Target, ribosome assembly RNA-binding protein YhbY from Legionellales: MNKEQLLQLKKNAHHLKPVILIGQKGLSDAVMNETDVALNAHECIKVKVSGCERDERPMIINTLCESLNATLIDTIGHIAVIYRKNDKKSR

Starting nanobody binder, numbered sequentially along its chain: EVQLVESGGGLVQTGGSLRLSCTASGSISSFDAMGWYRQVPGTQYELVAGIFRSGRTTYEDSVKGRFTISRDNAKNTLYLQMNSLKPEDTGMYYCAGLRPIGLRFSWGQGTQVTVSS

Modelled complex:
């Protein structure tokens, strides 16, 4: 993803509400599946991370993205904006 | 509970190298991710480098190309090779691991790195 694409995604994401909520149960199978479905449907989504310390959030977000083959676009407080292109989005 | 103990910090001149080690009291393969944080005095902790269960790695931009994170599962040890050190790399370095259940972190006690000009 080039720098121009990244800036456009950040700009568009500004108005999104959080779609996925990660709480004290963490990166459970249910959360991972829900996030995968949301990425397939929307490609760019907001994820709110709670139930951890501020300094712990980067590793959690990086782990989520690595597991789902997603790209971290931006972080704003408790919110991560993540992106995954859906090449099967023809229907 | 897995305990993490860092070692390898010290005083080094600008341009020098250090290798940090983090030895675990149990299996490091149980972590979804491990990493090195650093704290510059008076500031928040910064995630410097991470390594996932898959073996993929991430790095903070200011250390990319100079630092290398690696692990040895057989020795239950995480490493950070730090090359081309700069005074701004000075800080307390902490080993951390994210367990698969409940967003639970294991944190070490830290090892001091001081880079003199």
């Amino acid at each position: 993803m080039n720098k121009e694409q990244l800036l456009q995604l950040k700009k568009n994401a500004h108005h999104l509400k959080p779609v996925i909520l990660i709480g004290q149960k963490g990166l459970s199978d249910a959360v991972m599946n829900e996030t995968d479905v949301a990425l397939n449907a929307h490609e760019c989504i907001k994820v709110k991370v709670s139930g951890c310390e501020r300094d712990e959030r980067p590793m959690i977000i990086n782990t989520l993205c690595e597991s789902l083959n997603a790209t971290l676009i931006d972080t704003i407080g408790h919110i991560a904006v993540i992106y995954r292109k859906n090449d099967k989005k023809s229907r | 509970e897995v305990q993490l103990v860092e070692s390898g910090g010290g005083l080094v001149q600008t341009g020098g190298s250090l290798r940090l080690s983090c030895t675990a009291s149990g299996s490091i393969s149980s972590f979804d991710a491990m990493g090195w944080y650093r704290q510059v005095p008076g500031t928040q902790y910064e995630l410097v480098a991470g390594i996932f269960r898959s073996g993929r790695t991430t790095y903070e931009d200011s250390v990319k190309g100079r630092f290398t994170i690696s692990r040895d599962n057989a020795k239950n040890t995480l490493y950070l090779q730090m090359n081309s050190l700069k005074p701004e790399d000075t800080g307390m370095y902490y080993c951390a691991g994210l367990r698969p259940i409940g967003l639970r972190f294991s944190w070490g006690q830290g090892t001091q790195v001081t880079v003199s000009s």

Every structure and binding outcome here is a computed prediction, not a measurement.

## Candidate 1: I101V

Problem: Binder Ile101, in CDR3, has no lasting target contact. Does I101V weaken or strengthen the predicted grip of the starting design, our parent?

Solution: Neither, the modelled grip is essentially unchanged, and the parent stays. Val101 also makes no stable contact, which probably explains the indifference.

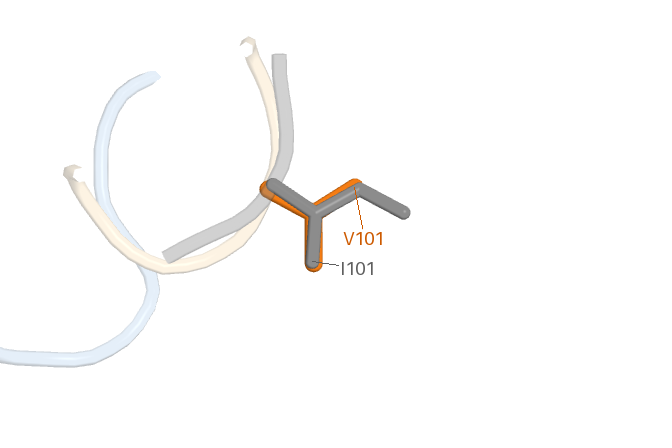
I101V, with the old side chain gray and the new orange; target residues, blue elsewhere, are too distant to draw. The close-ups each come from a single predicted structure, whose polar contacts are dashed; the description keeps to bonds found in a majority of the models.

## Candidate 2: M34L

Problem: Binder Met34, in CDR1, only grazes target Met59. How does M34L affect predicted recognition?

Solution: Recognition looks the same in the model, so the parent stays. Leu34 is equally peripheral, so swapping these hydrophobic residues seems to matter little.

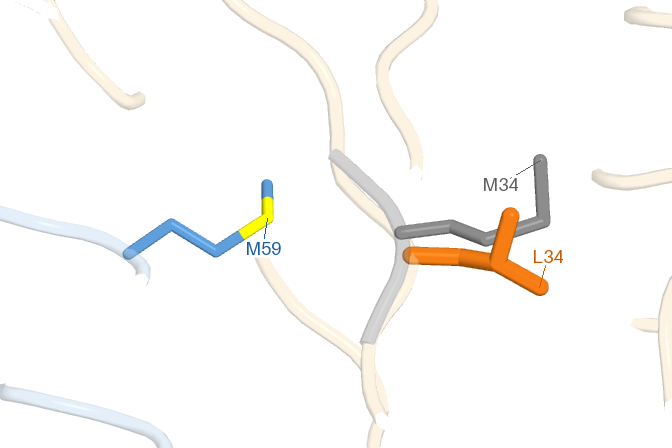
M34L beside target Met59.

## Candidate 3: G35M+F52R+R56H+G102D

Problem: In the binder's CDR2, Phe52 rests on target Asn62, Thr63 and Glu66, and Arg56 on Glu66. Binder Gly35 skims target Met59, and binder Gly102 target Gln24 and Lys25. Classify predicted binding after G35M+F52R+R56H+G102D as increased, decreased or unchanged.

Solution: Decreased in the model, and the changes are dropped. No reliable bound arrangement emerges. Losing the aromatic ring or enlarging the glycines could matter, but none is isolated.

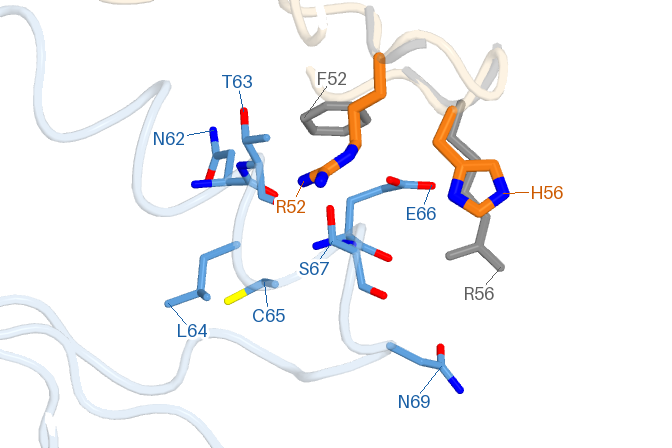
F52R+R56H laid onto the parent's pose, near target Asn62, Thr63 and Glu66.

## Candidate 4: D32T+G35Q+A96V+L103F

Problem: Binder Leu103, in CDR3, lies against target Gly26 and Ile60. Binder Asp32 brushes target Thr63, while binder Gly35 and Ala96 brush target Met59. Would D32T+G35Q+A96V+L103F disrupt predicted binding?

Solution: Yes, modelled binding suffers, so the parent stays. The binder's placement becomes uncertain. The larger side chains may crowd the interface, though no single change can be blamed.

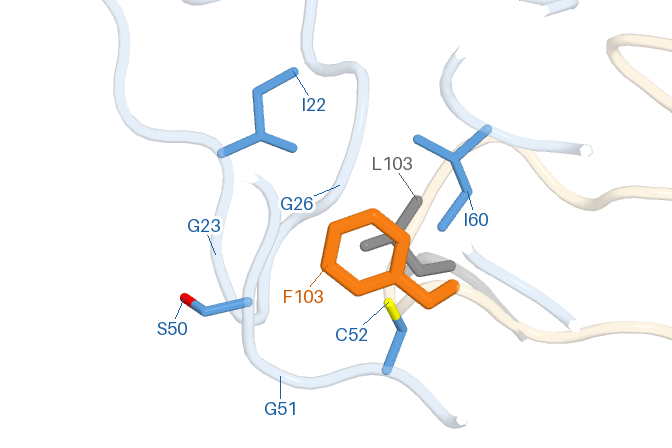
L103F near target Gly26 and Ile60.

## Candidate 5: A33W

Problem: Binder Ala33, in CDR1, sits against target Met59. Does A33W weaken or strengthen the predicted grip?

Solution: It weakens the predicted grip and is dropped. The model finds no dependable fit, perhaps because an indole ring needs far more room than a methyl group.

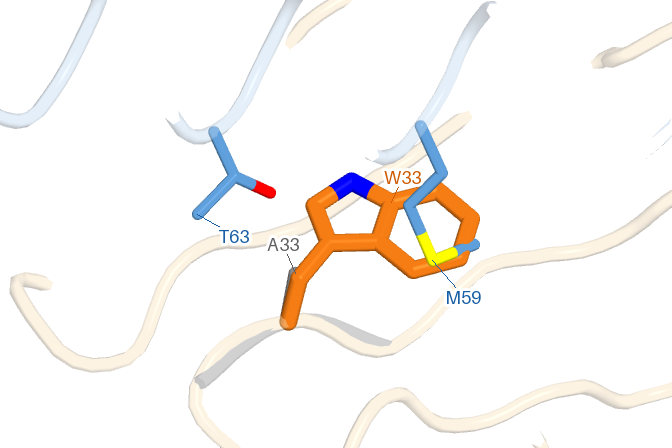
A33W laid onto the parent's pose, beside target Met59 and Thr63.

## Candidate 6: L98P

Problem: Binder Leu98, in CDR3, nestles against target helix residues Met59, Ile60 and Thr63. What does L98P do to predicted recognition?

Solution: Modelled recognition suffers, so Leu98 stays. No trustworthy complex results. Proline probably sacrifices hydrophobic contact and may distort the loop backbone.

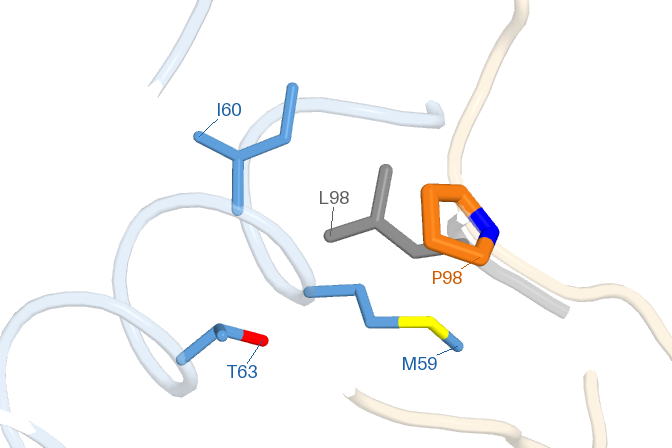
L98P laid onto the parent's pose, with target Met59, Ile60 and Thr63.

## Candidate 7: G102V

Problem: Binder Gly102, in CDR3, just reaches target loop residues Gln24 and Lys25. Is predicted binding increased, decreased or unchanged by G102V?

Solution: Decreased in the model, so the parent stays. The new contacts cannot be assigned confidently. Valine's branched side chain may suit this bend in the loop poorly.

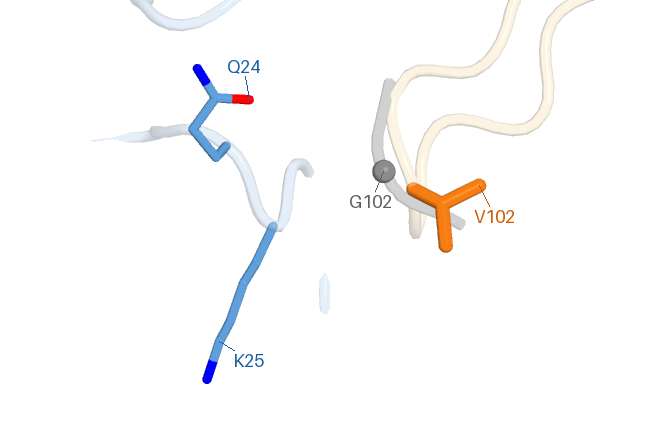
G102V beside target Gln24 and Lys25.

## Candidate 8: R56K

Problem: Binder Arg56, in CDR2, leans on target Glu66. Would R56K disrupt predicted binding?

Solution: No, modelled binding looks undisturbed, and the parent stays. Lys56 keeps the contact and forms a salt bridge with Glu66. Both side chains are positive, which may make them interchangeable here.

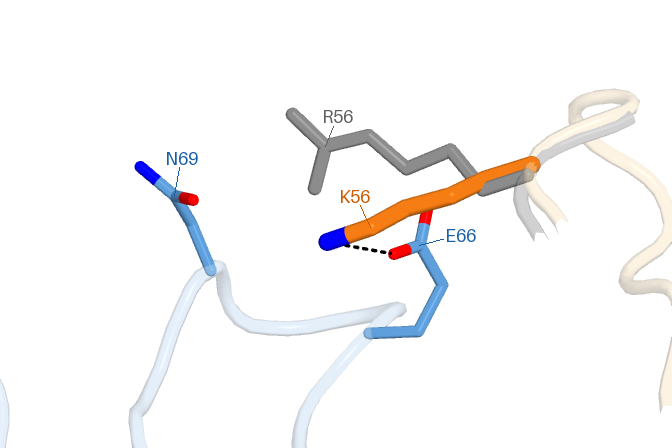
R56K near target Glu66 and Asn69.

## Candidate 9: P100I

Problem: Binder Pro100, in CDR3, has no persistent target contact. Does P100I weaken or strengthen the predicted grip?

Solution: It greatly strengthens the predicted grip, and this candidate becomes the parent. Ile100 settles against target Leu27, Ile60 and Thr63. Binder Gly102 gains a backbone hydrogen bond with target Leu27, and binder Ile101 reaches target residue 29.

Elsewhere, binder Ala33 shifts from target Met59 to Thr63, while binder Leu47 and Arg56 release target Pro58 and Glu66, respectively. Replacing proline probably lets the loop rearrange onto this largely hydrophobic patch.

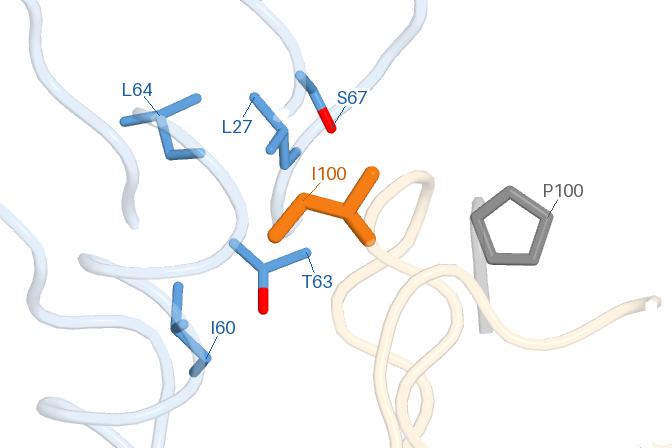
P100I, with the old binder laid onto the new pose, near target Leu27, Ile60 and Thr63.

## Candidate 10: I100T

Problem: Binder Ile100 now touches target Leu27, Ile60 and Thr63. How does I100T affect predicted recognition?

Solution: Modelled recognition is essentially the same, so Ile100 stays. Thr100 loses target Ile60 but keeps Leu27 and Thr63. Among other shifts, backbone hydrogen bonds form from binder Thr100 and Gly102 to target Leu27 and Lys25, respectively. These may offset the lost hydrophobic contact.

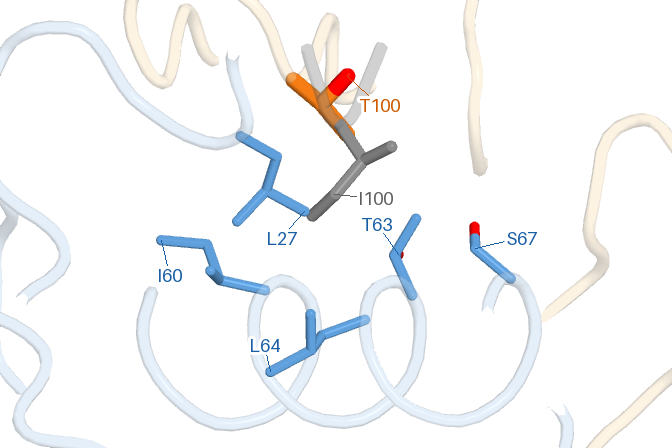
I100T near target Leu27, Ile60 and Thr63.

## Candidate 11: A33S

Problem: Binder Ala33 now rests on target Thr63. Classify predicted binding after A33S as increased, decreased or unchanged.

Solution: Increased in the model, giving a new parent. Ser33 keeps the contact and hydrogen-bonds to Thr63, while binder Leu47 regains target Pro58. The hydroxyl likely helps by supplying a polar partner with little added bulk.

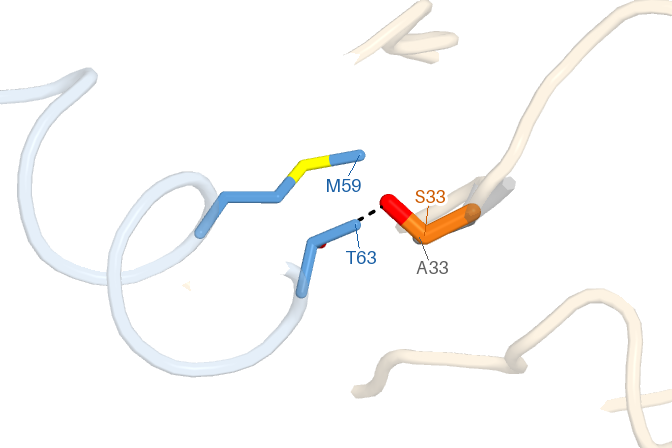
A33S beside target Met59 and Thr63.

## Candidate 12: G102P

Problem: Binder Gly102 shares a backbone hydrogen bond with target Leu27. Would G102P disrupt predicted binding?

Solution: No, it enhances predicted binding and is carried forward. Pro102 loses that bond but rests on target Lys25. Binder Ile100 and Leu103 gain backbone hydrogen bonds with target Leu27 and Gln24, respectively, while giving up some packing, and binder Ile101 meets Leu27. Proline's ring may hold a useful loop shape that valine, tried on an earlier parent, does not.

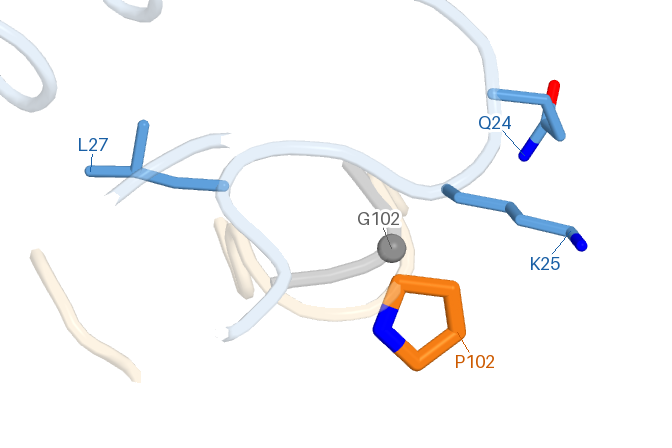
G102P with target Gln24, Lys25 and Leu27.

## Candidate 13: S33T

Problem: Binder Ser33 touches and hydrogen-bonds to target Thr63. Does S33T weaken or strengthen the predicted grip?

Solution: Neither, the modelled grip is much the same, and the parent stays. Thr33 keeps the hydrogen bond and reaches target Met59, which binder Ala96 releases. The shared hydroxyl appears to matter more than the extra methyl.

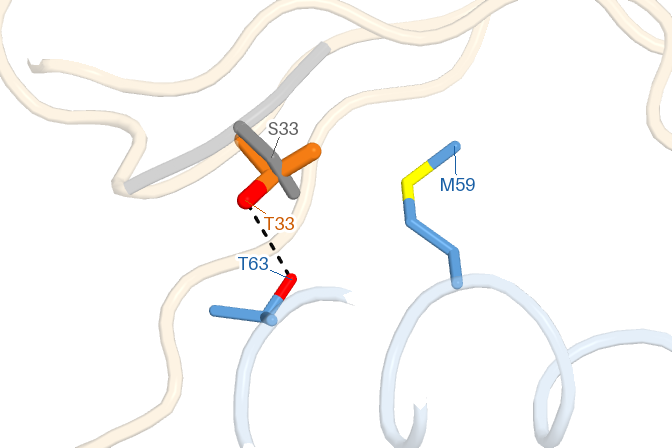
S33T beside target Met59 and Thr63.

## Candidate 14: S33T+S54A+G97A+I101V

Problem: Binder Ser33 and Ser54 (CDR2) hydrogen-bond to target Thr63 and Glu66, respectively. In the binder's CDR3, Gly97 grazes target Met59 and Ile101 touches target Leu27. How does S33T+S54A+G97A+I101V affect predicted recognition?

Solution: Modelled recognition improves, and all four changes enter the parent. Thr33 adds target Met59, Val101 adds target Ser28, and neither new alanine holds a contact. Binder Tyr37 gains a hydrogen bond to the Met59 backbone. S33T alone is neutral, as is I101V on the starting design, so the source of the gain is unresolved.

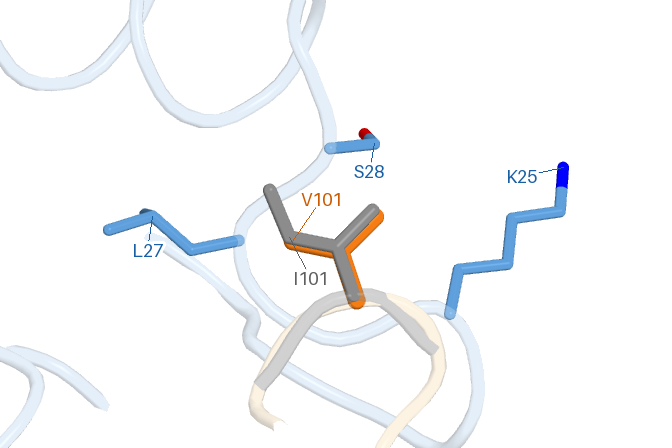
I101V near target Lys25, Leu27 and Ser28.

## Candidate 15: I100Y

Problem: Binder Ile100 contacts target Leu27, Thr63 and Leu64, with a backbone hydrogen bond to Leu27. Is predicted binding increased, decreased or unchanged by I100Y?

Solution: Sharply decreased in the model, so Ile100 stays. Tyr100 keeps the bond but loses Leu64. Other contacts shift, with binder Thr33 and Phe52 no longer pressing on target Thr63 and Asn62, respectively. The large ring probably fits poorly and displaces the binder.

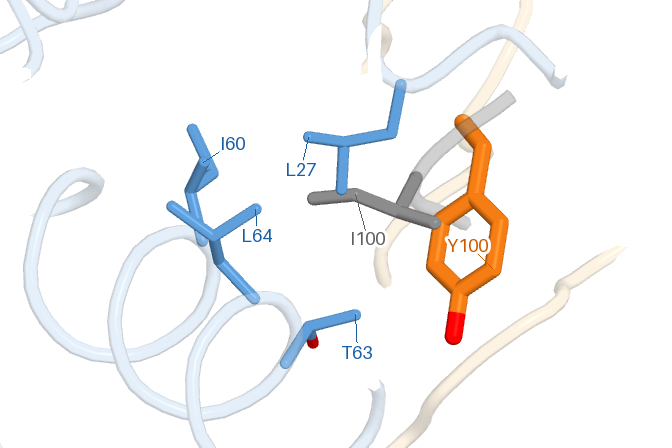
I100Y among target Leu27, Ile60, Thr63 and Leu64.

## Candidate 16: I100T

Problem: Binder Ile100 still lies against target Leu27, Thr63 and Leu64. Would I100T disrupt predicted binding in this parent?

Solution: No, modelled binding looks undisturbed, and the parent stays. Thr100 loses Thr63 and Leu64 but retains its packing and backbone bond with Leu27. A compact, branched residue against Leu27 may be enough.

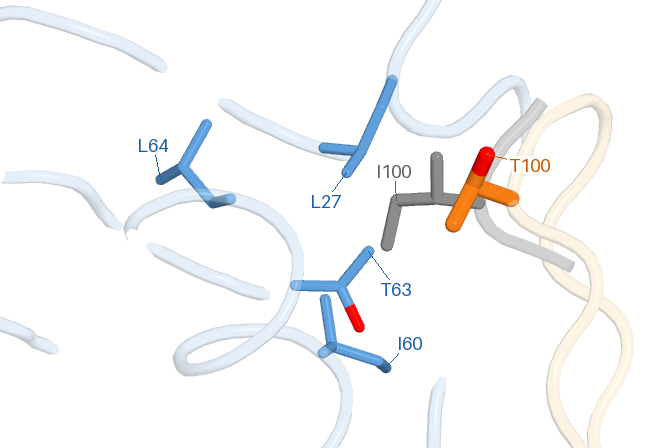
I100T among target Leu27, Ile60, Thr63 and Leu64.

## Candidate 17: T33W

Problem: Binder Thr33 touches target Met59 and Thr63, hydrogen-bonding to the latter. Does T33W weaken or strengthen the predicted grip?

Solution: It greatly weakens the predicted grip and is dropped. As with A33W, no reliable placement emerges. Tryptophan likely crowds the target helix, and here it also removes the hydroxyl.

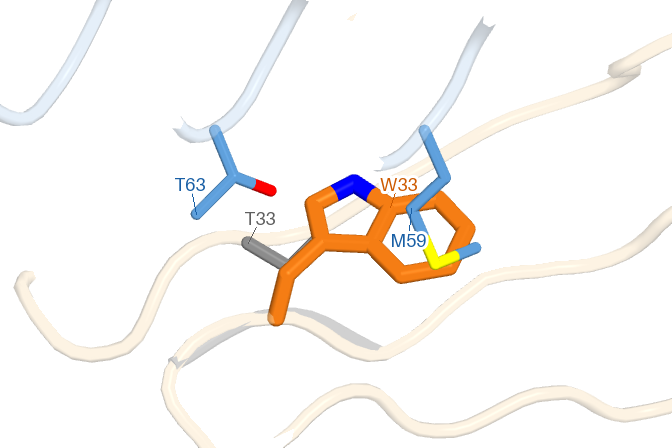
T33W laid onto the parent's pose, beside target Met59 and Thr63.

## Candidate 18: F105M

Problem: Binder Phe105, in CDR3, covers target Glu56, Met59 and Ile60. What does F105M do to predicted recognition?

Solution: Modelled recognition looks essentially the same, so Phe105 stays. Met105 keeps Glu56 and Met59 but loses Ile60, suggesting that a flexible hydrophobic chain can stand in for the ring.

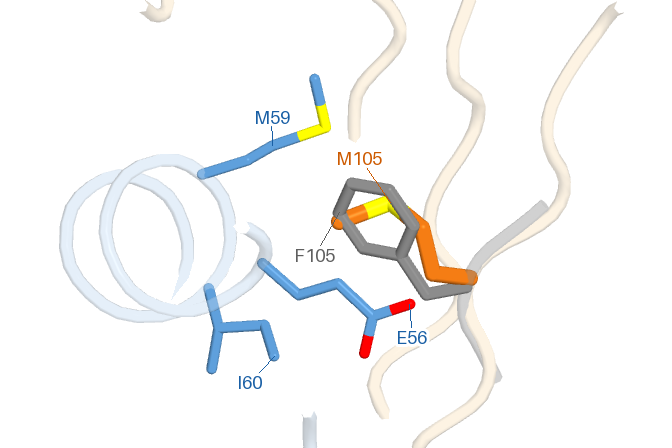
F105M with target Glu56, Met59 and Ile60.

## What the predictions favor

The best design carries A33T+S54A+G97A+P100I+I101V+G102P and is predicted, with a confidently modelled interface, to bind far better than the start.

Final sequence: EVQLVESGGGLVQTGGSLRLSCTASGSISSFDTMGWYRQVPGTQYELVAGIFRAGRTTYEDSVKGRFTISRDNAKNTLYLQMNSLKPEDTGMYYCAALRIVPLRFSWGQGTQVTVSS

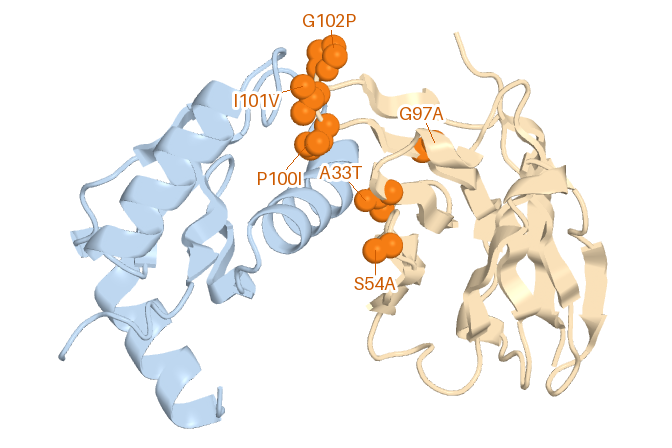
The final complex, with the target pale blue, the binder pale orange and side chains that differ from the start as orange spheres.

The predictions favor hydrophobic cover for target Met59 and Ile60, supplied by binder Leu98 and by phenylalanine or methionine at 105. Binder framework residues Tyr37, Tyr45, Leu47 and Trp107 hold the target stretch from Asp55 to Met59. Further along the helix, binder Phe52 and a positive residue at 56 meet target Glu66.

They also favor a CDR3 whose backbone pairs with target Gln24 and Leu27, with isoleucine or threonine at binder position 100 and proline at 102. Binder position 33 does best with a small hydroxyl-bearing residue, serine or threonine, facing target Thr63.

In the binder, the predictions disfavor tryptophan at 33, proline at 98 or 100, tyrosine at 100 and valine at 102. Enlarging binder Gly35 is also suspect, though it is tested only alongside other changes.